# A nanobody against excinuclease ABC subunit C

The target is excinuclease ABC subunit C from Bacteroidota, possibly just one domain of this DNA repair protein.

Target sequence: MFSTYIIYSQTADKYYVGSSSNPEDRLKKHRNKNKGFTNQASDWEFVFQKSFEDKSHALSYEREIKSWKSRKKIEKLIVESAKISG

Starting nanobody: QVQLQESGGGLVQAGGSLRLSCAASGSVSRIILLTWYRQAPGKQREWVATMINERFSFYASSVEGRFTLSRDNAKNTVYLQMNSLKPEDTAVYYCNLLQNLRQYWGQGTQVTVSS

This is the structural model for those sequences.
Amino acid sequence: MFSTYIIYSQTADKYYVGSSSNPEDRLKKHRNKNKGFTNQASDWEFVFQKSFEDKSHALSYEREIKSWKSRKKIEKLIVESAKISG
Amino acid sequence: QVQLQESGGGLVQAGGSLRLSCAASGSVSRIILLTWYRQAPGKQREWVATMINERFSFYASSVEGRFTLSRDNAKNTVYLQMNSLKPEDTAVYYCNLLQNLRQYWGQGTQVTVSS
């Protein structure tokens, strides 16, 4: 199982999109400020996850979301996910 | 590890107002994504409103303009201000918090709007 995930930091006021077989371990690394652009904040929280059977589909979905270059489209995705989960 | 408690429901006449609270306790990190749903007797649960971070809220068309989300971070609480209530708003209202890829649900609070 691989997941595409979105995290948000209130202090940075930014979303970050990633993929992982273990999103929870990835979040710990994002919060620890060890490396990468997420190192400026430690208050990252999940706002979206979608799981796939394989890595290539998760990476494809990640690339699709990143290609939008649009905060509003990310927020619409999050809300549509909440509507369906209800 | 996270518990949600809704409160503020009750009986109110049509045109009246109520403020619901969703208080989070336990191992709570900053509330970023919180959603209200409601379920009327004999109907499927429906989405009411979603708060994303401190600046962004979405509302179902049936409540837009009448319901407003707000928050108190010191109390780990999100509020749903419900104005101009209609009998159609009668339902059990539930809040849902996403944290660490887990969804947490409250027990619900009853809102009854009499005509």
């Amino acid at each position: 199982m691989f997941s595409t995930y979105i995290i948000y930091s209130q202090t940075a006021d930014k979303y970050y999109v990633g993929s992982s077989s273990n999103p929870e371990d990835r979040l710990k690394k994002h919060r620890n400020k060890n490396k990468g652009f997420t190192n400026q904040a430690s208050d990252w929280e999940f706002v979206f996850q979608k799981s796939f059977e394989d890595k290539s589909h998760a990476l494809s979905y990640e690339r699709e979301i990143k290609s939008w270059k649009s905060r509003k489209k990310i927020e619409k995705l999050i809300v549509e996910s909440a509507k369906i989960s209800g | 590890q996270v518990q949600l408690q809704e409160s503020g429901g009750g009986l109110v006449q049509a045109g009246g107002s109520l403020r619901l609270s969703c208080a989070a306790s336990g191992s709570v990190s900053r509330i970023i994504l919180l959603t209200w749903y409601r379920q009327a007797p004999g109907k499927q649960r429906e989405w009411v409103a979603t708060m994303i971070n401190e600046r962004f809220s979405f509302y179902a068309s049936s409540v837009e303009g009448r319901f407003t989300l707000s928050r108190d971070n010191a109390k780990n609480t999100v509020y749903l201000q419900m104005n101009s209530l209609k009998p159609e708003d009668t339902a059990v209202y539930y809040c849902n918090l996403l944290q660490n890829l887990r969804q947490y649900w409250g027990q619900g609070t009853q809102v009854t709007v009499s005509s």

The site spans target strands (Y8, D13, Y15 and E45 to Q49), the loop residue Q10, and helical surface at P23, E24 and from E75 toward the C-terminus. The nanobody meets it with all three CDRs and some framework, and its residues are numbered sequentially rather than by an antibody scheme.

All structures and binding outcomes here are computed, not measured. Each trial makes one swap in the nanobody and is compared with the reference, the best design up to that point.

## CDR3 beside the target's F46

The first trial is L101E, and relative to the starting design, predicted binding deteriorates sharply. The CDR3 leucine lies against the target's F46 and Q49. Glutamate keeps those neighbours, reaches P23 and E24, and hydrogen-bonds to the E24 backbone, but it also brings its negative charge close to that of E24. Repulsion and the cost of desolvating a carboxylate probably outweigh the new bond. In CDR2, N53 also loses its hydrogen bond to the target's Y15.

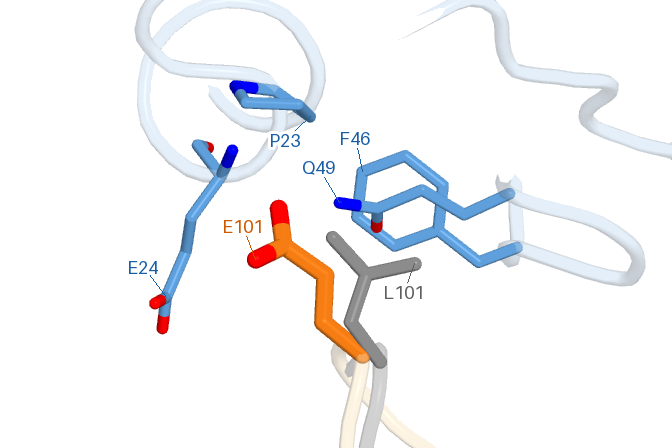
L101E beside target P23, E24, F46 and Q49, with the old side chain gray, the new one orange and the target's residues blue. These views use one predicted model apiece and draw its polar contacts as dashes; the text follows the consensus of the predictions, so the two can differ.

With L101Y applied, binding is predicted to be maintained. Tyrosine covers the same four target residues as glutamate, without the charge, and hydrogen-bonds to Q49. The patch seems to accept a neutral ring here, but the extra contact brings no clear benefit, and leucine stays.

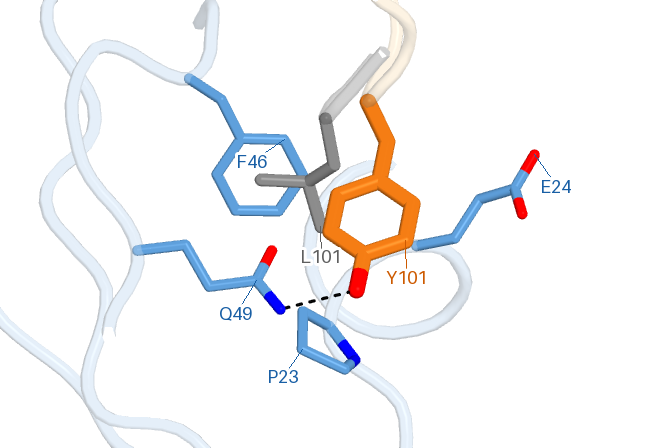
L101Y with target P23, E24, F46 and Q49.

## CDR2 along the target's C-terminal helix

F58E is expected to make the nanobody a stronger binder. The CDR2 phenylalanine touches only the target's V79. Glutamate retains that contact and forms salt bridges with K76 and K83, which flank V79 on the helix. Pairing with these lysines plausibly more than pays for approaching the target's E80. This design becomes the reference.

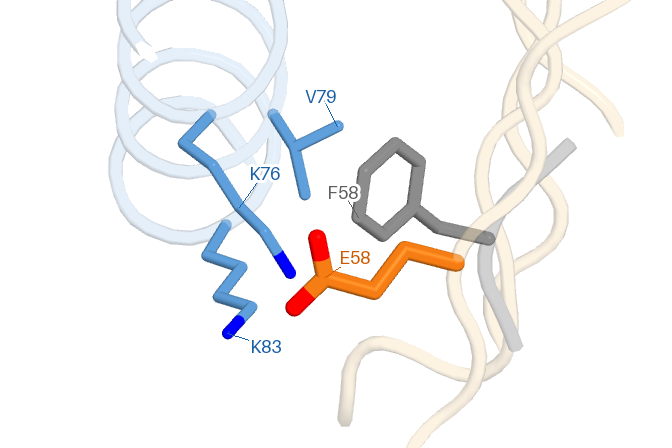
F58E with target K76, V79 and K83.

## CDR1 and CDR3 at either side of the strands

For R30K, predicted binding is essentially unchanged. The CDR1 arginine rests against the target's Q10, whereas lysine hardly reaches it. Since thinning this contact costs so little, it is probably peripheral. The reference keeps arginine.

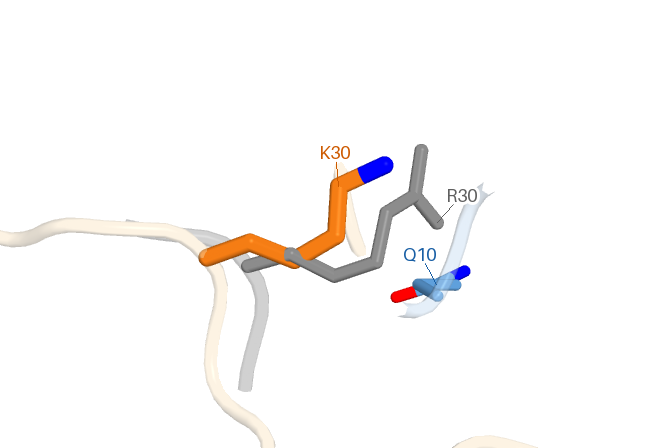
R30K next to target Q10.

With L101F in place, modelled binding holds steady. Phenylalanine keeps the target's F46, gives up Q49 and extends to P23, E24 and L27. As with tyrosine, a broader footprint buys no clear advantage, and the swap is not kept.

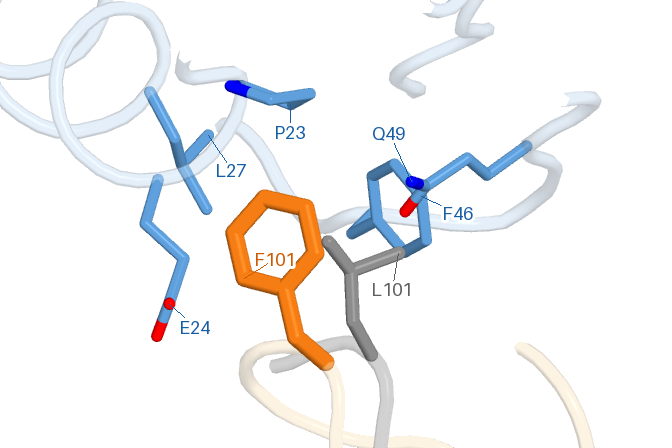
L101F with target P23, E24, L27, F46 and Q49.

L98F should, by prediction, tighten binding. Leucine at this CDR3 position touches the target's V47, while phenylalanine spans both V47 and F46. The ring likely buries more of this hydrophobic stretch of strand without any charge to accommodate. The new reference carries F58E/L98F.

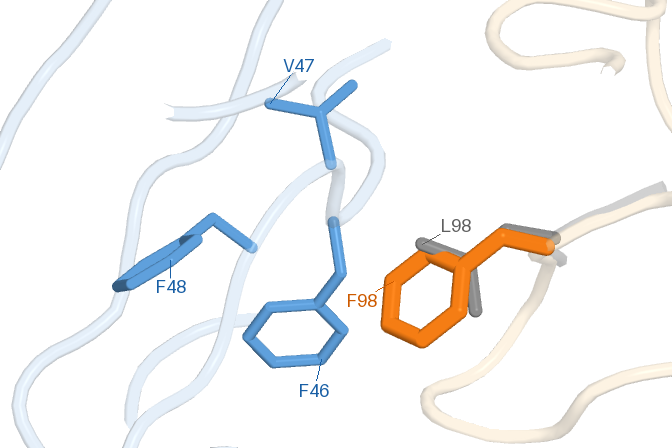
L98F with target F46, V47 and F48.

## Around the target's Q10 and the helix face

For R30S, computed binding stays about level with the reference. Serine only grazes the target's Q10, and the nanobody's E54 also loses touch with it, but the nanobody's I32 and framework R71 make new contacts there. Neighbours appear able to stand in for the arginine, whose length and charge look dispensable. The swap is not carried forward.

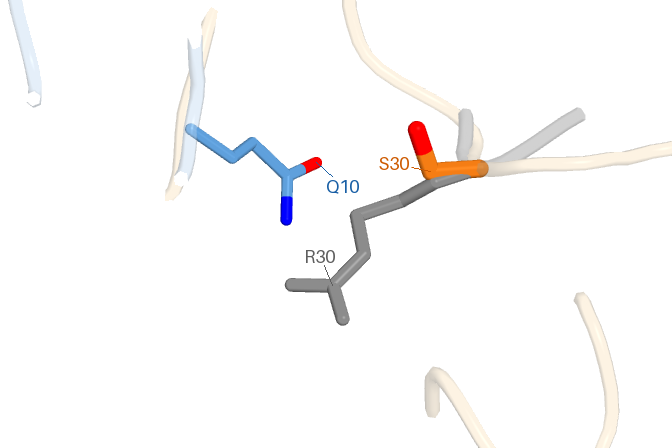
R30S next to target Q10.

With F56Y applied, predicted binding is preserved. The CDR2 phenylalanine lies against the target's E75, and tyrosine touches both E75 and V79, with no hydrogen bond from its hydroxyl. Small gains and losses elsewhere may cancel. Either ring seems adequate, and phenylalanine remains.

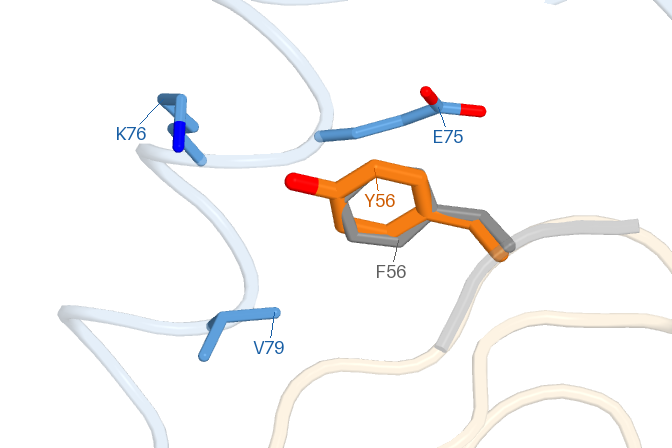
F56Y with target E75, K76 and V79.

I52W is predicted to make the nanobody a far weaker binder. The CDR2 isoleucine sits among the target's Y15, E75 and I78, where strand meets helix. Tryptophan adds V47, V79 and a hydrogen bond to Y15, but the whole nanobody shifts. Its L33 leaves the target's V47 and I78, and its Y37 trades a hydrogen bond to the A82 backbone for one to I84. The indole is probably too large for this space and gains its contacts at the expense of the surrounding fit.

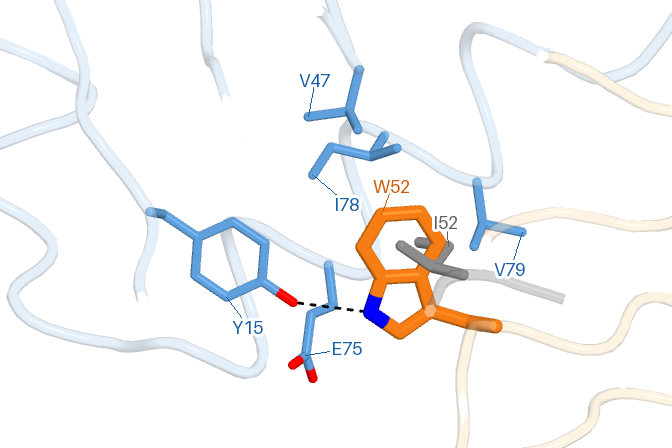
I52W with target Y15, V47, E75, I78 and V79.

## CDR3 near the target's P23 and E24

L101F is tried again, now alongside F98, and predicted binding deteriorates. Leucine here touches the target's E24, F46 and Q49. The ring again gives up Q49 and reaches P23 and L27, and in CDR1, S29 loses its hydrogen bond to the target's E45. The same swap was neutral with leucine at 98, so two phenylalanines may be competing for room around F46.

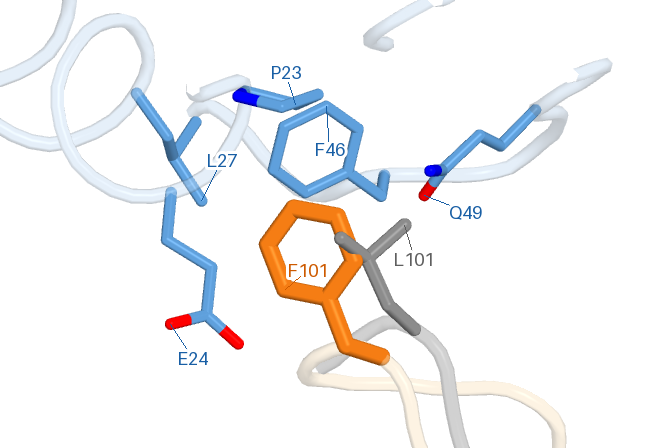
L101F with target P23, E24, L27, F46 and Q49.

With L101A, binding is expected to be reduced. Alanine retains only the target's F46, dropping E24 and Q49, and the bond from the nanobody's S29 to the target's E45 again disappears. A methyl group probably covers too little of this patch. Leucine stays in the reference.

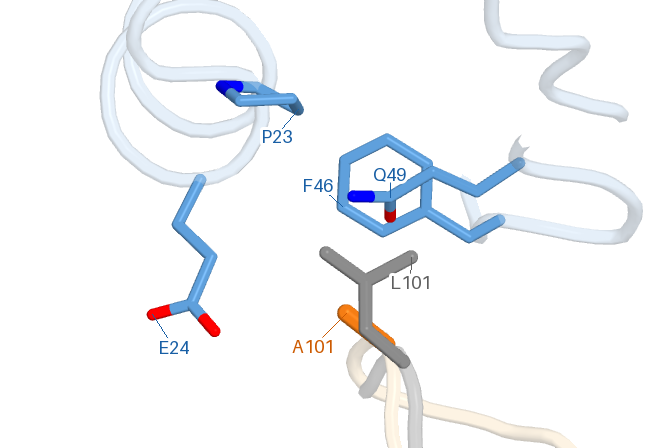
L101A with target P23, E24, F46 and Q49.

## Over the target's V79

T50Y is predicted to leave the nanobody binding less strongly. Both threonine and tyrosine at this CDR2 position touch only the target's V79, so the ring finds no new partner. The nanobody shifts, and although CDR1 gains hydrogen bonds to the target's Q10, its L33 slides off V47 and I78 onto V79. This echoes I52W and suggests that bulk here levers the nanobody out of its seat. Threonine is retained.

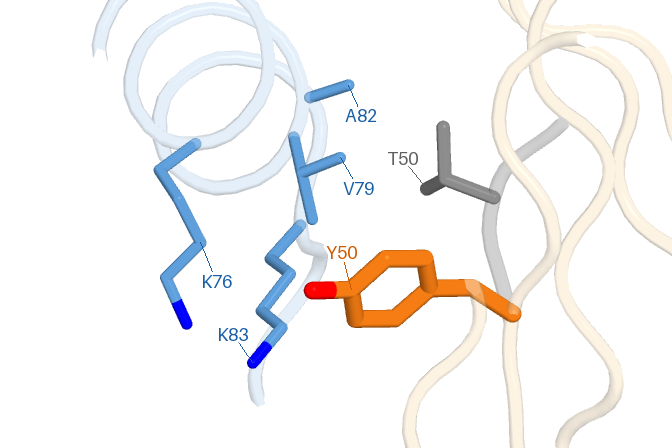
T50Y with target K76, V79, A82 and K83.

## The target's Q10 loop and neighbouring strands

On a second trial of R30K, now with F98 present, predicted binding again stays about the same. Lysine this time keeps arginine's contact with the target's Q10 and adds a hydrogen bond, while the nanobody's E54 loses touch with Q10. An exposed hydrogen bond competes with water and may be worth little. Arginine stays.

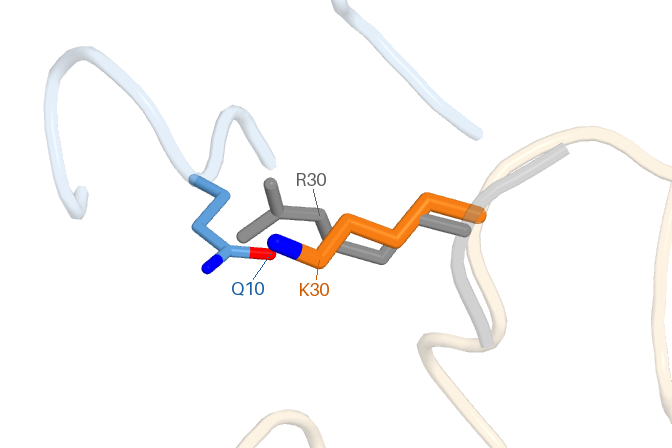
R30K next to target Q10.

With N53G applied, predicted binding is enhanced. The CDR2 asparagine leans on the target's Y8 and hydrogen-bonds to Y15, whereas glycine only brushes Y8 and Q10. Its neighbours gain, however: the backbone of E54 bonds to the target's Q10, and R55 settles against the target's D13. Glycine may let the loop take a conformation that fits more closely, enough to offset even the loss of the salt bridge from the nanobody's E58 to the target's K76. The reference now carries N53G/F58E/L98F.

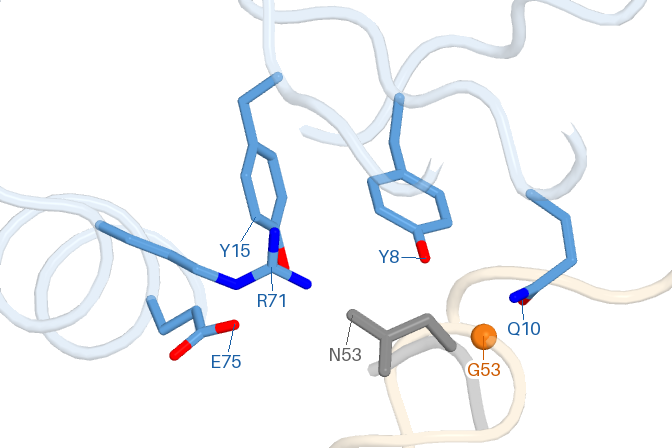
N53G with target Y8, Q10, Y15, R71 and E75.

## CDR3 and CDR2 at the edges of the site

L101F on this reference is expected to weaken binding. Leucine now reaches the target's P23, E24, F46 and Q49, and phenylalanine touches the same set, while the framework's R45 loses a hydrogen bond to the backbone of the target's G86. The local contacts do not explain the drop, though it is consistent with crowding near the nanobody's F98. Leucine is kept.

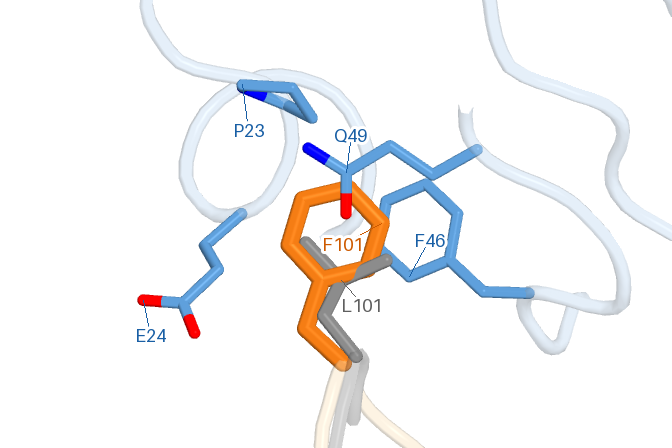
L101F with target P23, E24, F46 and Q49.

For E54Q, modelled binding is about the same as the reference. Glutamine stays against the target's Q10 but lacks the backbone hydrogen bond seen with glutamate, and the nanobody's R55 sits less closely on the target's D13. Neither those details nor the charge at 54 appears decisive, so the reference stands.

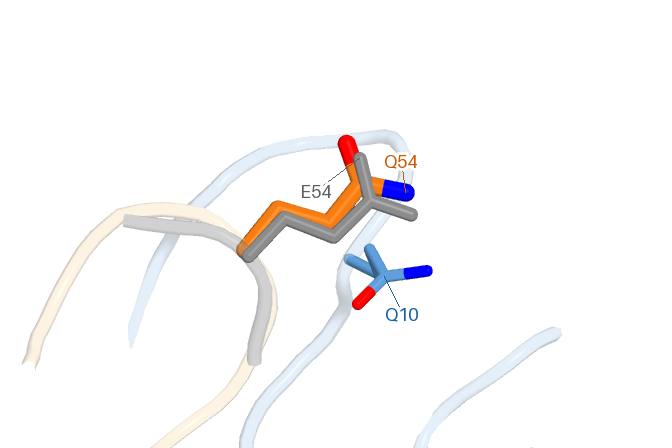
E54Q next to target Q10.

## What the target wants from a binder

The best design overall is N53G/F58E/L98F. It is predicted to bind far better than the start, and its interface is modelled with confidence.

Final nanobody: QVQLQESGGGLVQAGGSLRLSCAASGSVSRIILLTWYRQAPGKQREWVATMIGERFSEYASSVEGRFTLSRDNAKNTVYLQMNSLKPEDTAVYYCNLFQNLRQYWGQGTQVTVSS

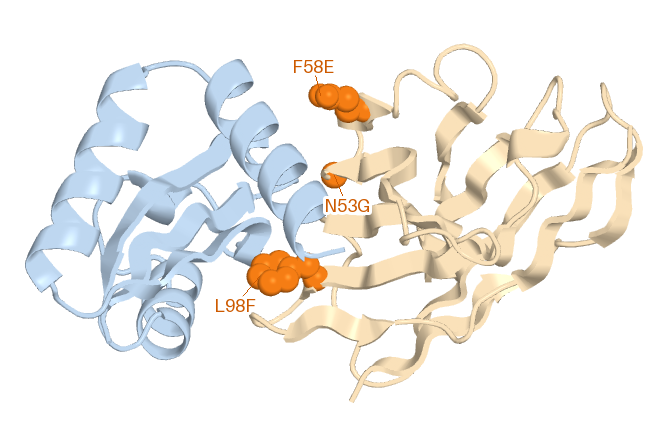
The final complex, with the target pale blue, the nanobody pale orange and the side chains that differ from the start as orange spheres.

The predictions favor a snug, largely hydrophobic centre, with the nanobody's L33, W47, T50, I52 and F56 covering the target's V47, I78, V79 and their neighbours. Positions 50 and 52 seem to need compact side chains, since a large aromatic at either displaces L33, while 56 accepts phenylalanine or tyrosine. In CDR3 they favor phenylalanine at 98, across the target's F46 and V47, paired with leucine at 101.

Around that centre, they favor glycine at 53 and glutamate at 58, near the target's lysines. The salt bridges of E58 do not persist in the final model, so general charge complementarity may matter more than a fixed pair. Positions 30 and 54 tolerate the polar alternatives tried. The final model also has polar links from the nanobody's S29 to the target's E45, from R55 to D13, and from Y37 and R45 to the target's C-terminal backbone, though no trial tests these directly.

The predictions disfavor bulky rings at 50 or 52 and, at 101, an acid beside the target's E24, a side chain as small as alanine, or phenylalanine once 98 already carries one. On this surface, an added contact is worth little if it disturbs the fit around it.